Binding this site on an MmcQ/YjbR family protein from Nonlabens, a predicted DNA-binding protein, means covering a largely helical surface on which nonpolar and aromatic side chains lie among many acidic ones. A binder has to shield the former from water while leaving the latter solvated or suitably paired. Everything said here about structures and binding comes from computed models, not from measurement.

Target sequence: MEVDQLQNYCLNKKGTTEEMPFDNETLVFKVMGKMFMLLGLGRWERGEQAINVKCDPQTAIELREQFDGVVVGAFHMSKKHWNTIRVNQSMPDVEVFTWIDHSYELVVSGMTKKLQAELKLLD

Starting binder, a nanobody: DVQLVESGGGLVQPGGSLRLSCAASGDLSKLYLVGWYRQAPGKQRELVATITRTGLTEYADSVKGRFTISRDNAKNTVYLQMNSLRPEDTAVYYCNALEIRIGYGIKRYWGQGTLVTVSS

Residues are numbered sequentially along each chain, not by an antibody scheme. At the start, CDR1 and CDR2 meet the target mainly between V94 and E105, while CDR3 covers target W99 and reaches the stretch from D56 to Q66. Each mutant is made from, and compared with, the best design so far.

I100L, in CDR3, is expected to give a much weaker binder. The isoleucine rests against target T59, W99 and H102, whereas the leucine mutant cannot be placed reliably on the target. Since the two side chains are isomers, the loss suggests that branching matters here as well as hydrophobicity.

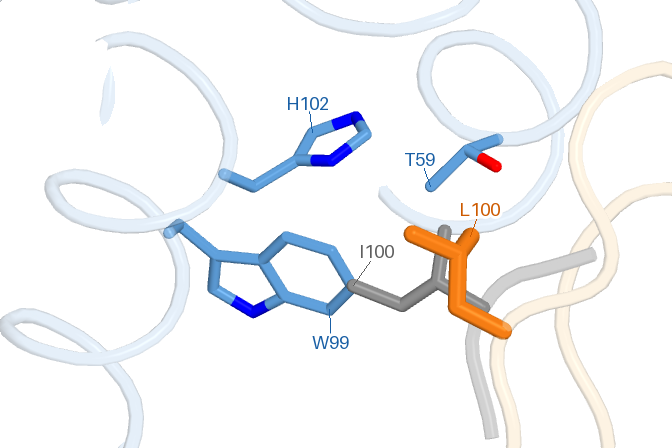
Binder edit I100L, with the old side chain in gray, the new one in orange and target T59, W99 and H102 in blue. Throughout, dashed lines are the polar contacts of just the one model drawn; the text follows the consensus of the predictions, so the two can differ.

With T50W, in CDR2, predicted binding is about unchanged. Both side chains touch target V94, and binder L98 gains a contact with target W99. The large ring apparently brings no net benefit, and threonine stays.

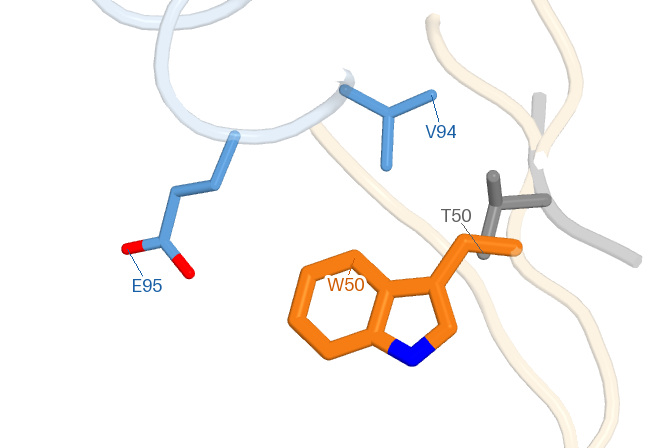
Binder edit T50W beside target V94 and E95.

The CDR1 mutant L33S is expected to be a weaker binder. Leucine lies against target V94 and E95, and with serine the models settle on no dependable arrangement. A short, polar side chain probably cannot replace the nonpolar cover that leucine gives the valine.

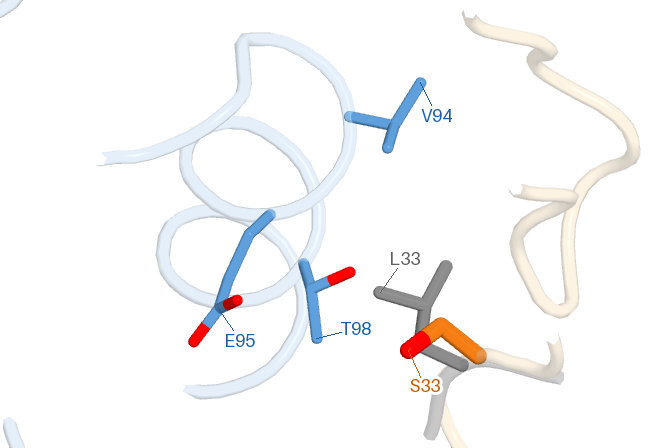
Binder edit L33S with target V94, E95 and T98.

A much weaker binder is predicted for T54R+G105P. Binder T54 only grazes target Y9 and D101, as G105 does target Q58, T59 and E62, and the mutant has no trustworthy bound structure. Arginine may crowd its surroundings, or proline may forbid a CDR3 conformation that glycine allows, but the two effects cannot be separated.

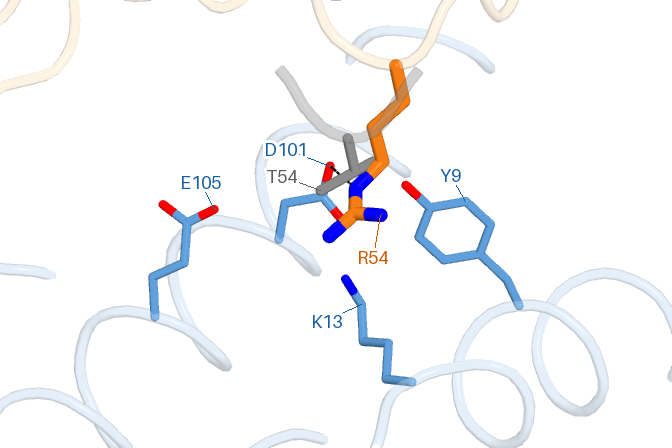
Binder edit T54R near target Y9, K13, D101 and E105.

T50I+I106P is expected to be a stronger binder, and both edits are carried forward. Binder position 50 still meets target V94, now with a wholly nonpolar side chain. Nearby, binder T52 comes against V94, and binder E58 gains contact with target P92 and a hydrogen bond to the backbone of D93. Proline at 106 keeps target T59 and E62 but gives up L63, some contact with W99 and the backbone hydrogen bond to E62, consistent with its lack of an amide hydrogen. Binder Y32 also loses packing against target E105. A closer fit around V94 may outweigh these losses, although this mutant alone cannot assign the credit.

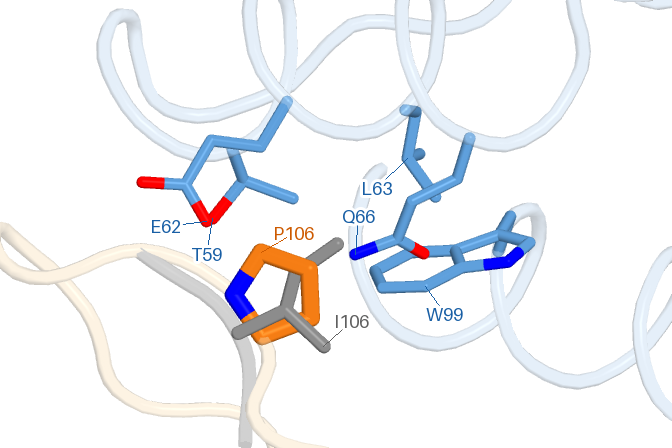
Binder edit I106P among target T59, E62, L63, Q66 and W99.

Y104T, in CDR3, leaves expected binding much as it is and is not kept. Tyrosine only brushes target Q58 and E62, and threonine brushes these and D56, so the ring seems to contribute little.

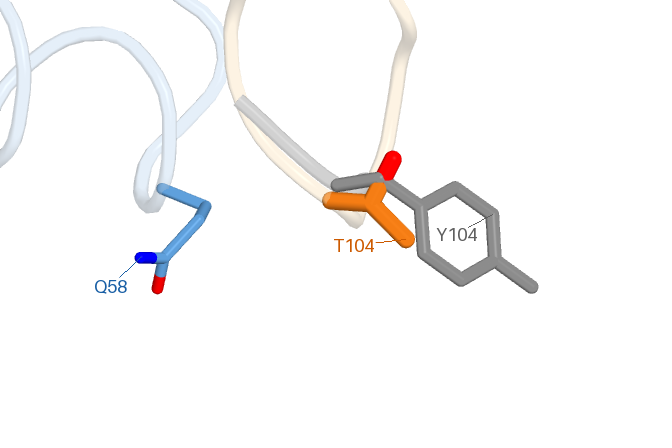
Binder edit Y104T next to target Q58.

P106V is predicted to bind about equally well, so proline remains. Valine touches target T59 and W99 and restores the backbone hydrogen bond to E62, but packing against E62 is lost, as is the contact between binder I102 and target D56. These changes may offset one another.

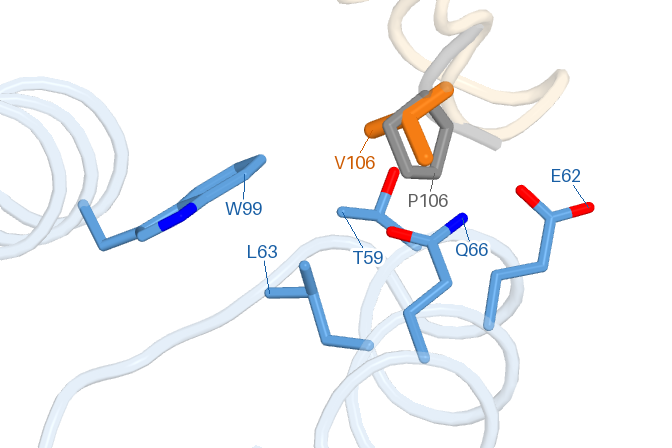
Binder edit P106V with target T59, E62, L63, Q66 and W99.

L98G+Y104G, both in CDR3, should be a far weaker binder according to the predictions. Binder L98 lies on target W99, whereas Y104 is peripheral, and without these side chains no reliable complex emerges. Uncovering W99 is a plausible cause, given that position 104 tolerates threonine, but two new glycines could also loosen the loop.

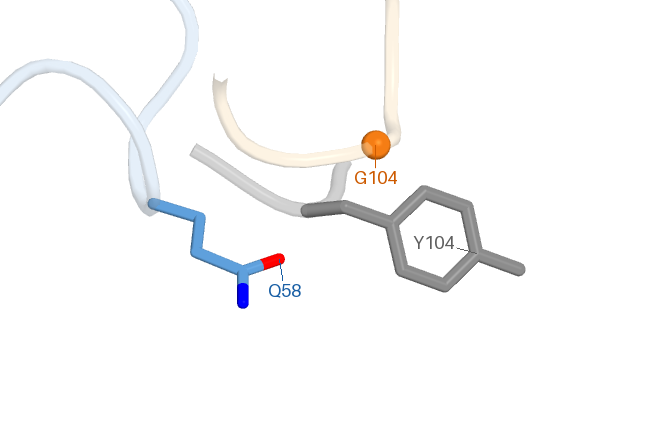
Binder edit Y104G beside target Q58.

For G103N, modelled binding is essentially the same, and glycine stays. Either residue makes a hydrogen bond to target D56 through its own backbone, which may explain why the added side chain matters little.

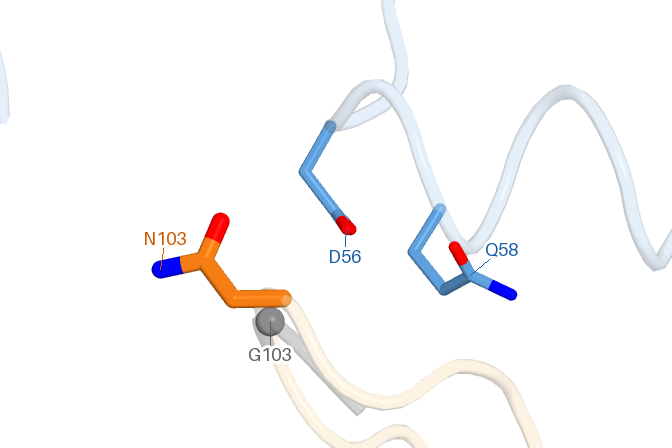
Binder edit G103N near target D56 and Q58.

The reversion I50T is expected to make a much weaker binder. Threonine still touches target V94, but binder T52 loses that residue, and binder L47 and E58 both lose target P92. New packing of binder Y32 against target H102 and E105 does not compensate. Because P106 is unchanged, this mutant isolates position 50 and points to isoleucine as the source of the earlier gain. With tryptophan no better than threonine, a medium-sized aliphatic group appears to suit V94 best.

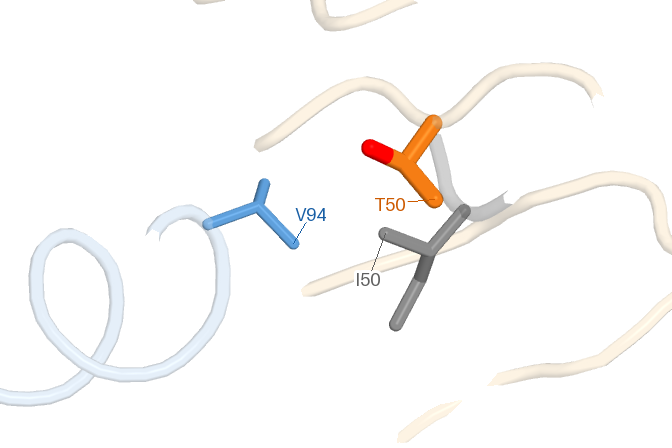
Binder edit I50T against target V94.

T52S, in CDR2, yields a stronger predicted binder and joins the best design so far. Threonine presses on target V94, whereas serine only skims V94 and T98. The contacts do not explain the gain, though removing a methyl group might give neighbouring residues room to settle.

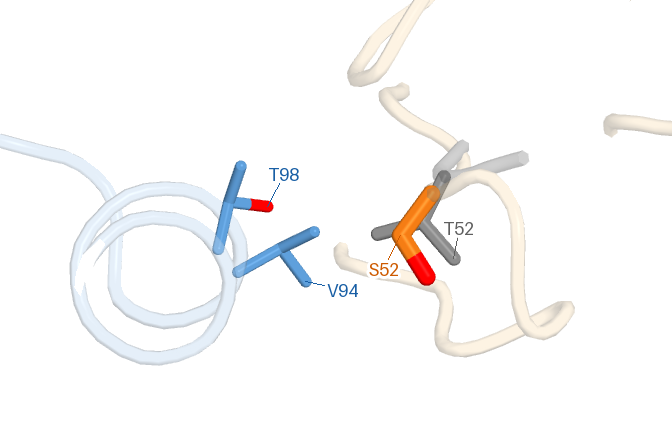
Binder edit T52S with target V94 and T98.

No real change in binding is expected from I102F, in CDR3, and it is not adopted. Isoleucine's packing against target D56 gives way to glancing contacts with D56, L106 and S109, so the ring appears to find no snug seat.

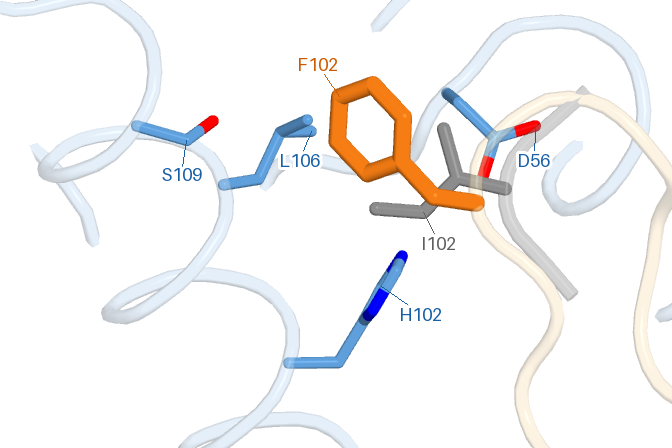
Binder edit I102F among target D56, H102, L106 and S109.

Y32W, in CDR1, is expected to be a stronger binder and is retained. Tyrosine lies on target T98 and donates a hydrogen bond to E105. Tryptophan loses that bond but spreads across T98, D101, H102 and E105. Broader coverage of successive helical turns seems to be worth more than the polar interaction.

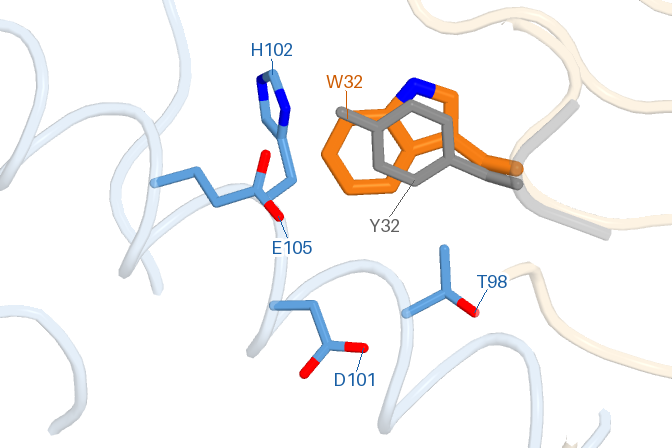
Binder edit Y32W alongside target T98, D101, H102 and E105.

The T54I mutant is a comparable binder in the models, and threonine stays. Both residues hardly reach target Y9 and D101, so the added hydrophobicity probably has little surface to bury.

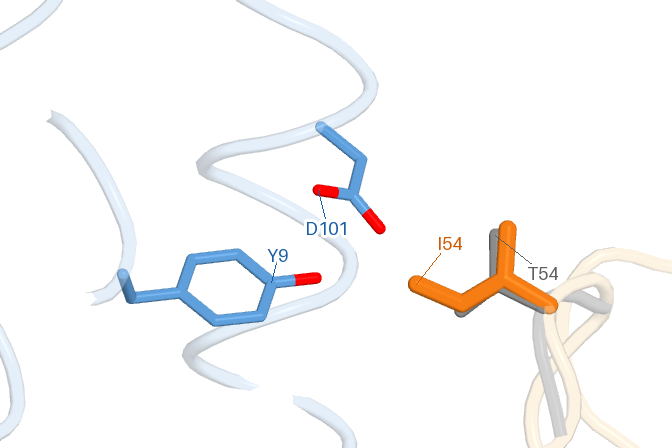
Binder edit T54I near target Y9 and D101.

E58R, in CDR2, is predicted to be a far weaker binder. Glutamate sits close to the like charge of target D93, yet it fits against P92, D93 and V94 and hydrogen-bonds to the backbone of D93 and V94. Arginine keeps only the V94 contact, while binder L33 loses target T98 and binder P106 loses target W99. The likely reason is that backbone amides need an acceptor, which a carboxylate supplies and a guanidinium group does not.

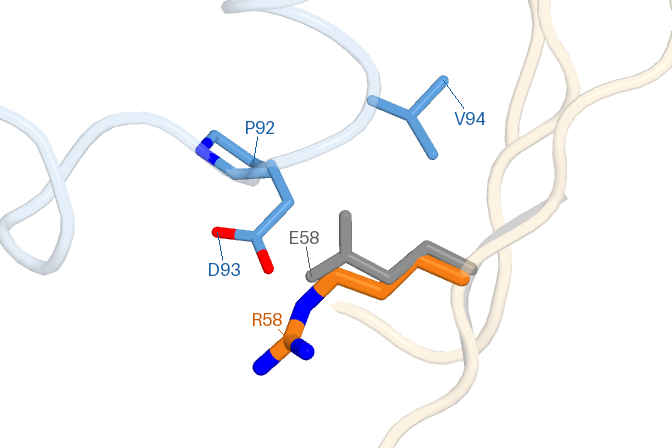
Binder edit E58R with target P92, D93 and V94.

With P106F, the design is expected to be a stronger binder, and the edit is kept. Proline touches target T59, E62 and W99 in the best design so far, and phenylalanine adds L63 and Q66. Binder I102 shifts from target D56 to E105 and L106, and binder G103 loses its hydrogen bond to D56. The ring probably fills the space between the target's helices more fully than proline or valine does.

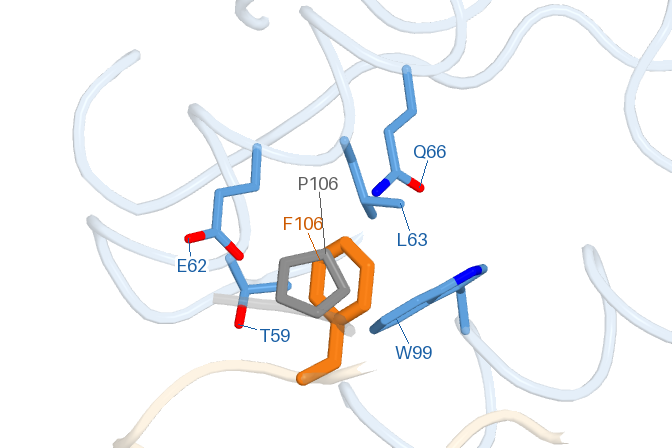
Binder edit P106F among target T59, E62, L63, Q66 and W99.

The best design overall is Y32W+T50I+T52S+I106F relative to the start. It is expected to be a much stronger binder than the starting nanobody, and its interface is modelled with confidence.

Final sequence: DVQLVESGGGLVQPGGSLRLSCAASGDLSKLWLVGWYRQAPGKQRELVAIISRTGLTEYADSVKGRFTISRDNAKNTVYLQMNSLRPEDTAVYYCNALEIRIGYGFKRYWGQGTLVTVSS

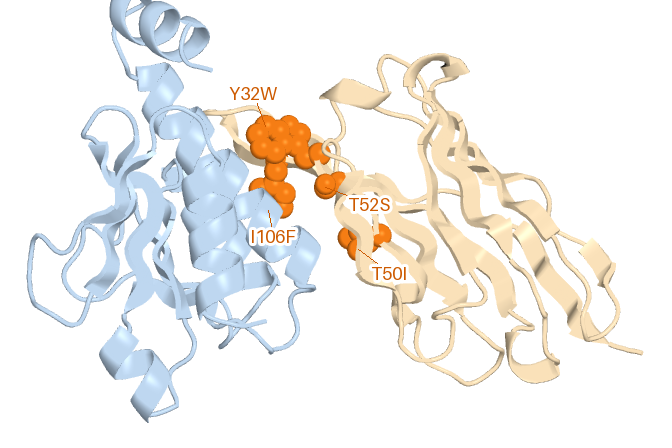
The whole final complex, with the target in pale blue, the binder in pale orange and the side chains that differ from the start as orange spheres.

For this target, the predictions favor aliphatic cover for target V94 from binder L33 and I50, with a small serine at 52. They favor aromatic rings at binder 32, along the target helix from T98 to E105, and at binder 106, between target W99 and the helix from T59 to Q66. Binder L98 and the β-branched I100 also cover W99. Among polar contacts, the models prefer an acceptor at binder 58 for the backbone of target D93 and V94. Binder R53 and R108 keep salt bridges to target E105 and E95, respectively, although no edit tests them.

The single edits tried at binder 54, 102, 103 and 104 make little predicted difference. The models argue against small polar residues at 33 or 50, leucine at 100, and the pairs T54R+G105P and L98G+Y104G. They also disfavor arginine at 58, however attractive a positive charge may look beside an acidic target residue.